# Designing a minibinder against an archaeal ArnR1-like winged helix-turn-helix domain

The starting design was an 87-residue helical minibinder, set against an archaeal ArnR1-like winged helix-turn-helix domain-containing protein. All structures and outcomes here are model predictions, and experiments might show something different.

Target sequence: MSKTELNEDQRSILKALYKLAEPSGCKAIGEASQLSWRSVMGKMRGLSSQGLVEKPEKGKYIISEKGKEEIS

Starting design: SDGEVEEVLRIIKRAFRESSSEDEAQDRISEMIAARYPDGKALLRMLYALIRNRRRLRGLIGERRADRFVEHLNDMIEALEAVMAEQ

Backbone model:
């Protein structure tokens, strides 16, 4: 259950990361979420600041446990 | 150019004034800048130009917000560079 007002794009990004199931760059996330990678790039810090994604290496992202809860 | 940076700084100031949260402001700014600079190298140059203007950002939106926004810009640069390196 989201306590924040996640928009549809943010939810799509989380679902894409869940599906990819590995550290992924904005291009791969964009393809999986049907968003431009530029839009993905600009949204990742917002998701990270909410603890919904993690950045195991520069420019690569993975969904967190909290992020999985948001889309379950 | 200096005129382009001035315009983007005005956009940033407006976004922080109008948005209900810092995350919303940063998202709005990212979307607007990405749309204005469709060429990846031009976008990268603008992101770096904004970081070089950190002192002005601090004056426009406050020190804490500006410093966090610079962190956002750095994250965007890393992501952009990673995409450009893939092709």

The binder lay mainly along the target helix carrying W37 through S49. On binder helix 2, D27 and E31 formed salt bridges with target K43, while D23, S30 and E31 hydrogen-bonded to target S49, G42 and S39, respectively. In the following loop, binder Y37 and P38 made backbone hydrogen bonds to target R38.

On binder helix 4, E71, D75 and E78 paired with target R45 and K55, and H72 rested on target G42 and R45. Binder M76 and A79 covered target M41, while L80 and V83 met target W37. Each new design was built from, and compared with, the best so far, called the incumbent.

## 1. E78S

The E78S design was predicted to bind far more weakly than the incumbent, still the starting design. On binder helix 4, E78 had formed a salt bridge with target K55 and lain against K58. With serine, no reliable bound arrangement emerged, so its contacts could not be read. Losing a negative charge beside two lysines was a plausible cause. E78 stayed.

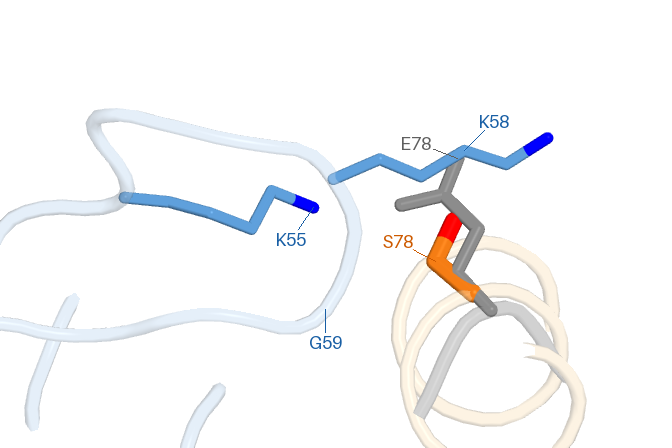
E78S near target K55, K58 and G59, with the old side chain in gray, the new one in orange and target residues in blue. The close-ups each come from a single predicted structure, whose polar contacts are dashed; only those that persist from model to model count as bonds in the text.

## 2. D75E

With D75E, the prediction was weaker binding. The aspartate on binder helix 4 had bridged both R45 and K55 of the target. Glutamate kept the K55 bridge and added packing and a hydrogen bond with target Y61, but it only rested against R45. The extra methylene probably put the carboxylate out of position to serve both charges. The replacement was dropped.

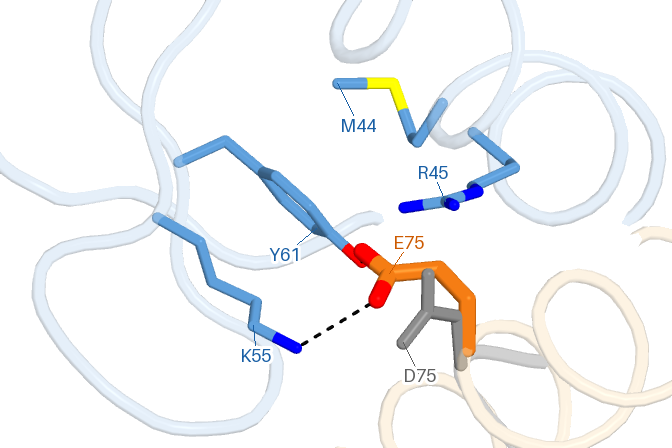
D75E with target M44, R45, K55 and Y61.

## 3. A34S and H72F

For A34S with H72F, predicted binding moved upward. On binder helix 2, A34 had only grazed target R38, whereas serine packed against it and made a backbone hydrogen bond. On helix 4, phenylalanine covered target G42 and R45 as histidine had, and binder D23 gained contact with target G46.

Glycine leaves an exposed patch of helix that can suit a flat, nonpolar ring, but the gain could not be assigned to either replacement alone. Both entered the incumbent.

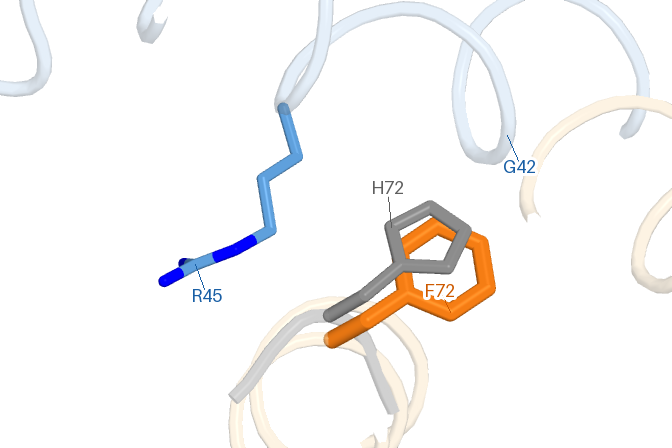
H72F with target G42 and R45.

## 4. M76L

M76L gave what was likely a better binder than the incumbent, by prediction. Both side chains packed from binder helix 4 onto target M41, so the contacts did not explain the difference. Leucine is branched and has fewer rotatable bonds than methionine, and it may have offered a better-ordered hydrophobic surface. L76 was carried forward.

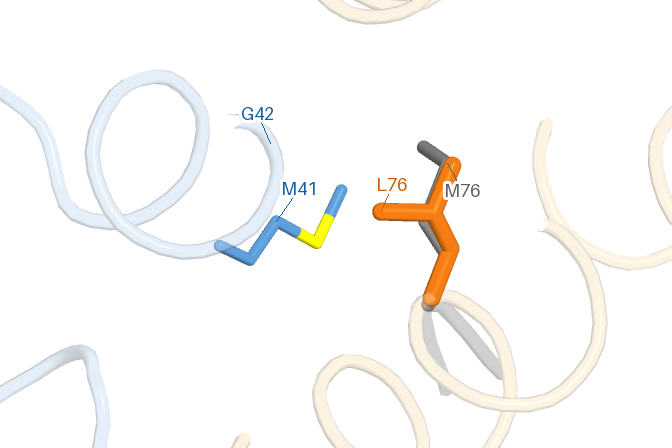
M76L with target M41 and G42.

## 5. F72S

The computed change in binding for F72S was a large decrease. The binder's ring had covered target G42 and R45, while serine hardly reached R45. Helix 2 also loosened: binder D27 lost its packing and salt bridge with target K43, and E31 lost its hydrogen bond to target S39. Bulk at position 72 apparently helped seat both helices. F72 was retained.

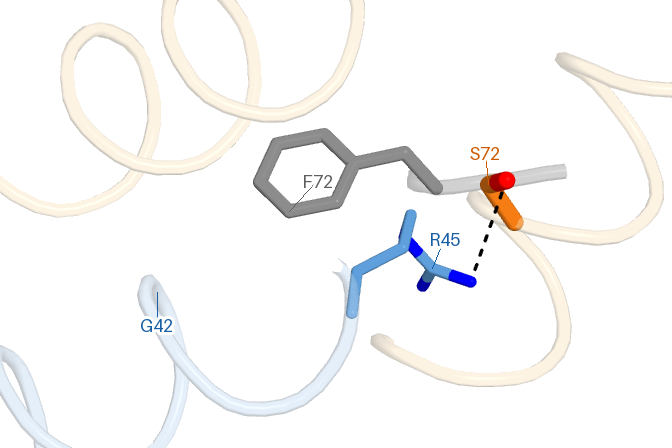
F72S with target G42 and R45.

## 6. L80F

The binder bearing L80F was predicted to engage the target much less tightly than the incumbent. Leucine and phenylalanine both packed from helix 4 onto target W37, leaving the loss unexplained by contacts. The larger, rigid ring may have fitted poorly between the binder and the tryptophan. L80 remained.

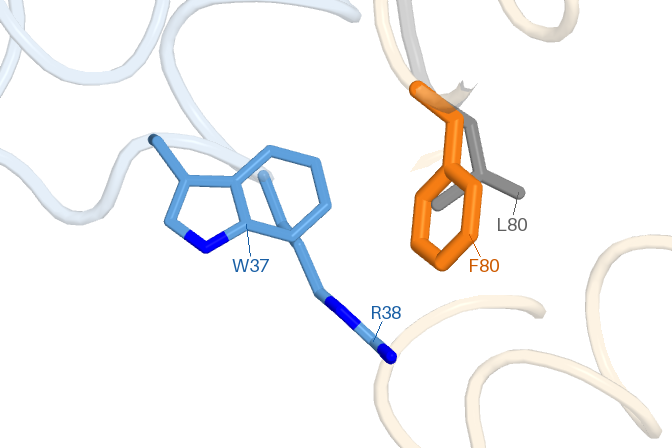
L80F with target W37 and R38.

## 7. L47F

The L47F design was expected to show stronger binding than the incumbent. L47, on binder helix 3, had made no consistent contact with the target. Phenylalanine reached target M41, joining binder L76 and A79 around it. Aromatic rings pack well against methionine, and this one probably filled space that leucine had left open. The design became the incumbent.

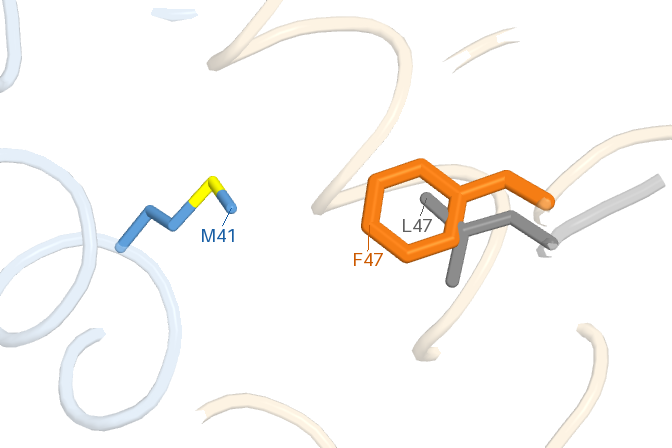
L47F with target M41.

## 8. D27P and Y37E

With D27P and Y37E together, predicted binding came out about the same. Proline on binder helix 2 gave up the aspartate's salt bridge to target K43 and only brushed G42 and K43. Glutamate in the loop kept the backbone hydrogen bond to target R38.

Elsewhere, binder L43, D75 and V83 gained packing on target W37, R45 and C26, respectively. Binder P38 lost its bond to target R38, and A79 lost contact with target M41. These shifts may have offset each other. Neither replacement was kept.

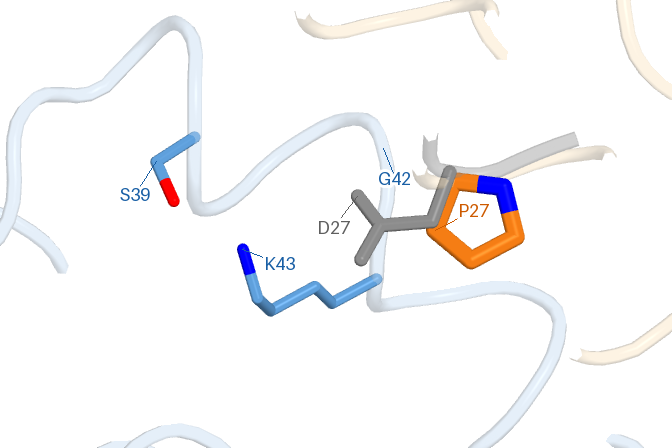
D27P with target S39, G42 and K43.

## 9. V83I

V83I moved predicted binding neither up nor down. Near the end of binder helix 4, valine had touched target W37. Isoleucine kept that contact and also reached target K27, but binder A79 no longer packed on target M41. The added methyl group seemed to redistribute packing without improving it, and V83 stayed.

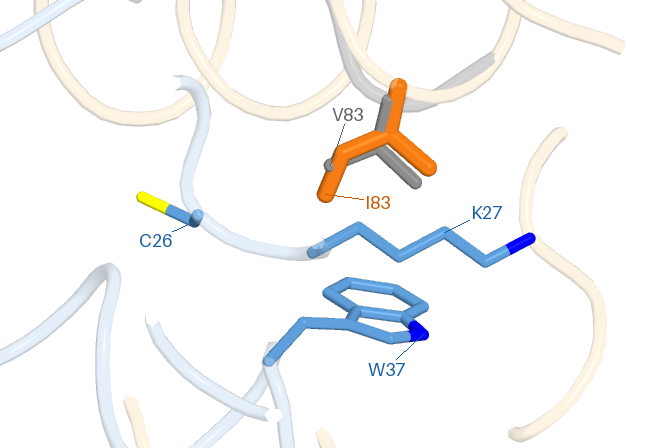
V83I with target C26, K27 and W37.

## 10. S34R

S34R yielded a far poorer predicted binder than the incumbent. Arginine kept the serine's contacts with target R38, added a hydrogen bond to that residue's backbone and reached target M41. However, binder D27 left target K43, both D23 and D27 paired with target R45, and binder E31 lost its bond to target S39.

A long, positive side chain beside a target arginine may have pushed helix 2 out of place, at a cost the new contacts did not cover. S34 was retained.

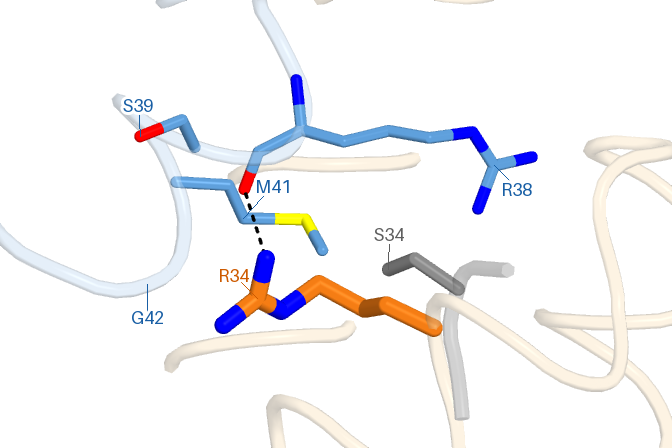
S34R with target R38, S39, M41 and G42.

## 11. P38Q

For P38Q, the computed binding change was essentially none. Glutamine in this binder loop made a backbone hydrogen bond to target R38, just as proline had. A main-chain contact can survive a very different side chain, which probably explained the tolerance. The incumbent kept P38.

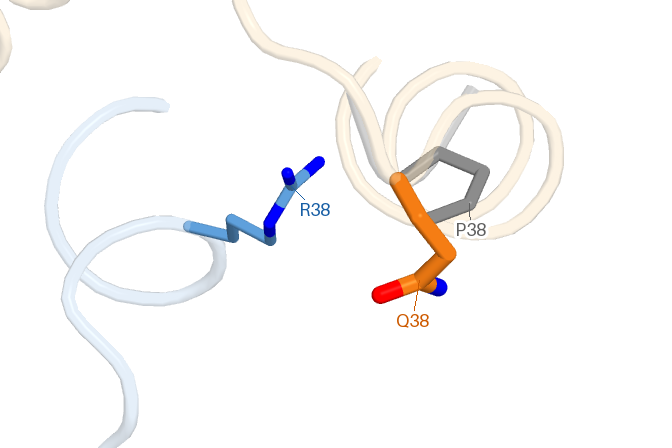
P38Q with target R38.

## 12. F72Y and A82W

Carrying F72Y and A82W, the binder was modelled to hold the target far less tightly. Tyrosine preserved the packing on target G42 and R45 and added a hydrogen bond to the G42 backbone. Tryptophan, farther along binder helix 4, lay on target G59 as alanine had.

The contacts did not account for the decline. Burying a hydroxyl or crowding the target loop could each have been costly, but neither replacement was tested alone. Both were discarded.

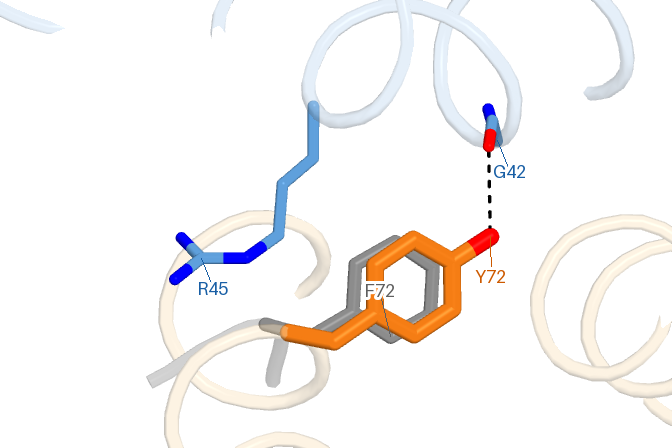
F72Y with target G42 and R45.

## 13. E71S

The E71S design was predicted to bind on par with the incumbent. On binder helix 4, the glutamate's salt bridge to target R45 gave way to hydrogen bonds with the same residue, one through the backbone. That bridge appeared dispensable, perhaps because binder D75 also supplied R45 with a countercharge. E71 stayed.

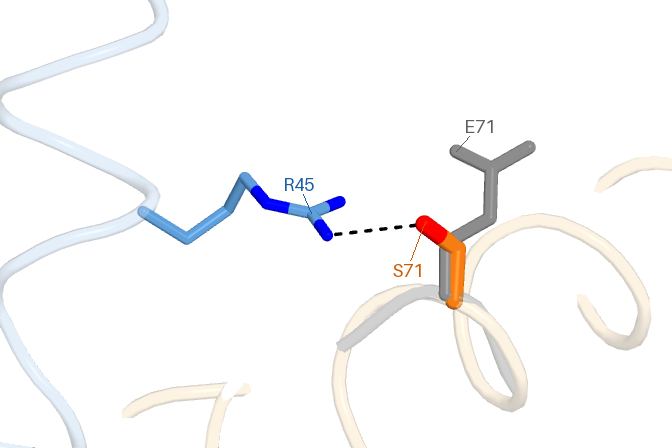
E71S with target R45.

## 14. E78D

E78D left expected binding about where it was. The binder's aspartate reproduced both the salt bridge to target K55 and the packing on K58. Set beside the large predicted loss with serine, this suggested that charge mattered more than length here, possibly because a flexible lysine can meet either acid. E78 remained in the incumbent.

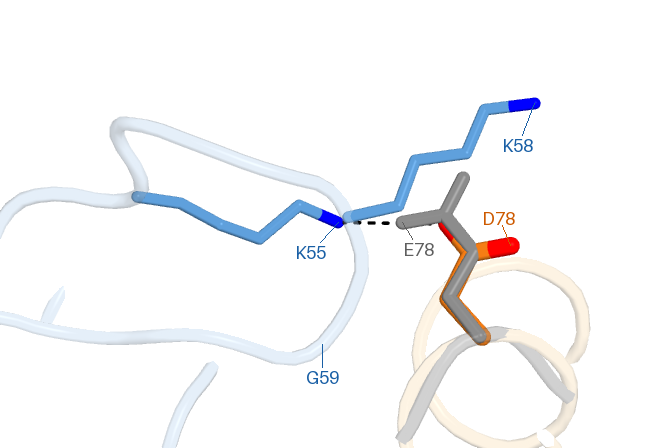
E78D with target K55, K58 and G59.

## 15. D23E

For D23E, the direction of predicted binding was flat. The longer acid on binder helix 2 kept the contact with target G46 and reached target Q10 with a new hydrogen bond. At the edge of the interface, such a bond competes with water and may add little. The replacement was not adopted.

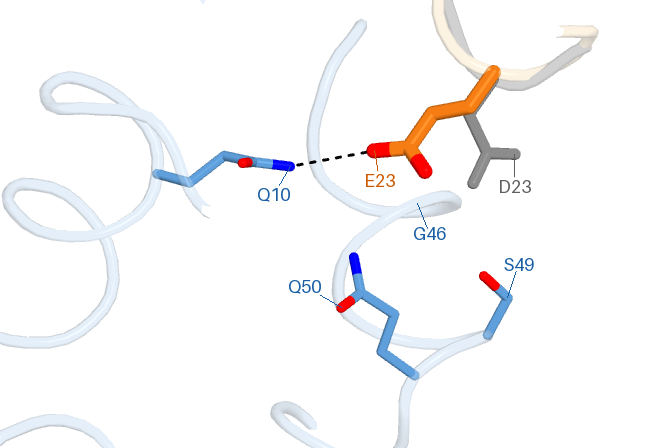
D23E with target Q10, G46, S49 and Q50.

## 16. Y37E

Y37E alone gave a binder predicted to match the incumbent. The backbone hydrogen bond to target R38 persisted, and the new acid formed no salt bridge. As in design 8, binder L43 gained packing on target W37 while A79 lost it on target M41. This loop position seemed to contribute mainly through its backbone. Y37 was kept.

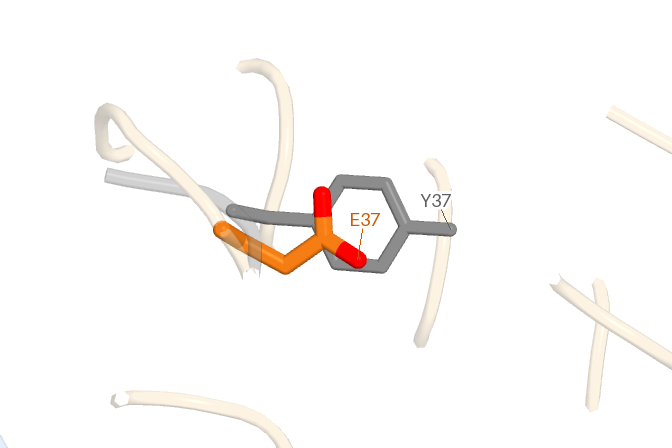
Y37E, with no target residue close enough to be drawn.

## 17. S30L and D75F

For S30L with D75F, computed binding showed a steep decrease. On binder helix 2, serine had lightly touched target R38, M41 and G42, and leucine merely skimmed the last two. On helix 4, phenylalanine packed against target M44, R45 and Y61 but gave up the aspartate's bridges to R45 and K55. Binder D27 also stopped packing on target K43, and E31 lost hold of target S39.

The missing charge was a plausible cause, consistent with D75E, although leucine could also have disturbed helix 2. Neither replacement was carried forward.

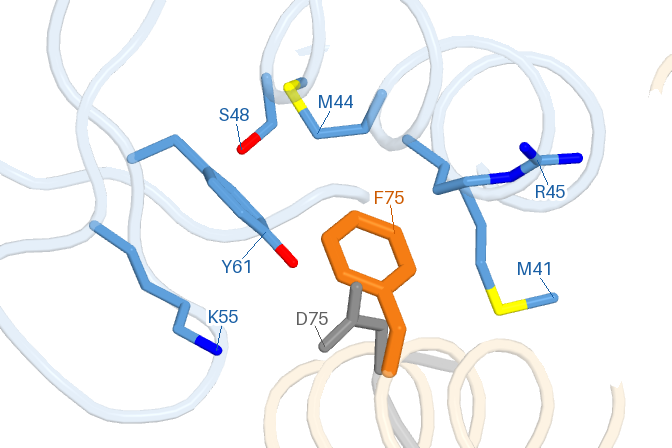
D75F with target M41, M44, R45, S48, K55 and Y61.

## 18. E71L

The binder bearing E71L was predicted to engage the target about as tightly as the incumbent. Leucine lost the salt bridge and made only glancing contact with target R45. Since both serine and leucine were tolerated, binder position 71 appeared to need neither a charge nor a hydrogen bond. The incumbent was unchanged.

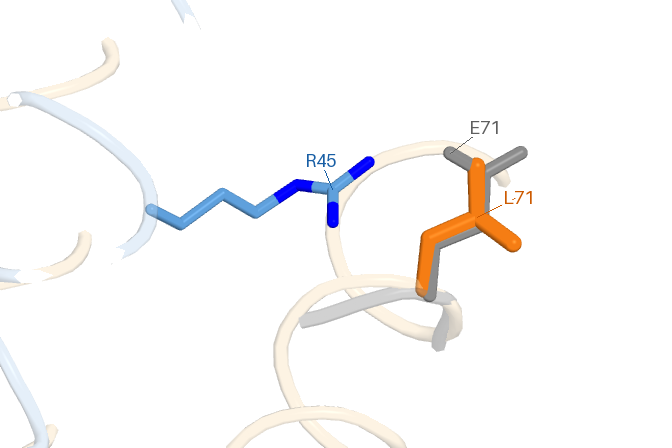
E71L with target R45.

## The final design

The best overall was design 7, which carried A34S, L47F, H72F and M76L. It was predicted to bind far better than the starting design, and its modelled interface was well defined.

Final sequence: SDGEVEEVLRIIKRAFRESSSEDEAQDRISEMISARYPDGKALLRMFYALIRNRRRLRGLIGERRADRFVEFLNDLIEALEAVMAEQ

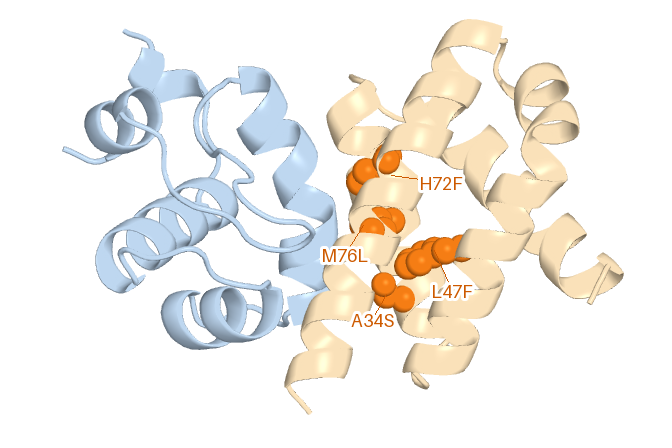
The whole final complex, with the target in pale blue, the binder in pale orange and the side chains that differ from the start as orange spheres.

## What this target wants from a binder

The predictions favored closely fitted hydrophobic side chains along the target's W37 to R45 helix. Binder F47 and L76 suited target M41, F72 covered target G42 and R45, and L80 met target W37. Size had to suit each site: phenylalanine improved on leucine at binder position 47 but fared far worse at 80, and serine was a poor substitute for the ring at 72.

Beside that patch, the predictions favored acids facing target R45 and K55. Aspartate was preferred at binder position 75, where it bridged both, while either acid served at 78. On helix 2, they favored serine over arginine at 34. The contacts of binder D27 and E31 with target K43 and S39 eroded in several much weaker predicted binders, although one design lost the D27 bridge without a net cost.

Binder positions 23, 37, 38, 71 and 83 tolerated the replacements tried, with no predicted gain. The predictions argued against removing the charge at 78, lengthening the acid at 75, or using the bulkier pairs F72Y with A82W and S30L with D75F. New contacts alone were a poor guide, especially when existing ones were displaced to make them.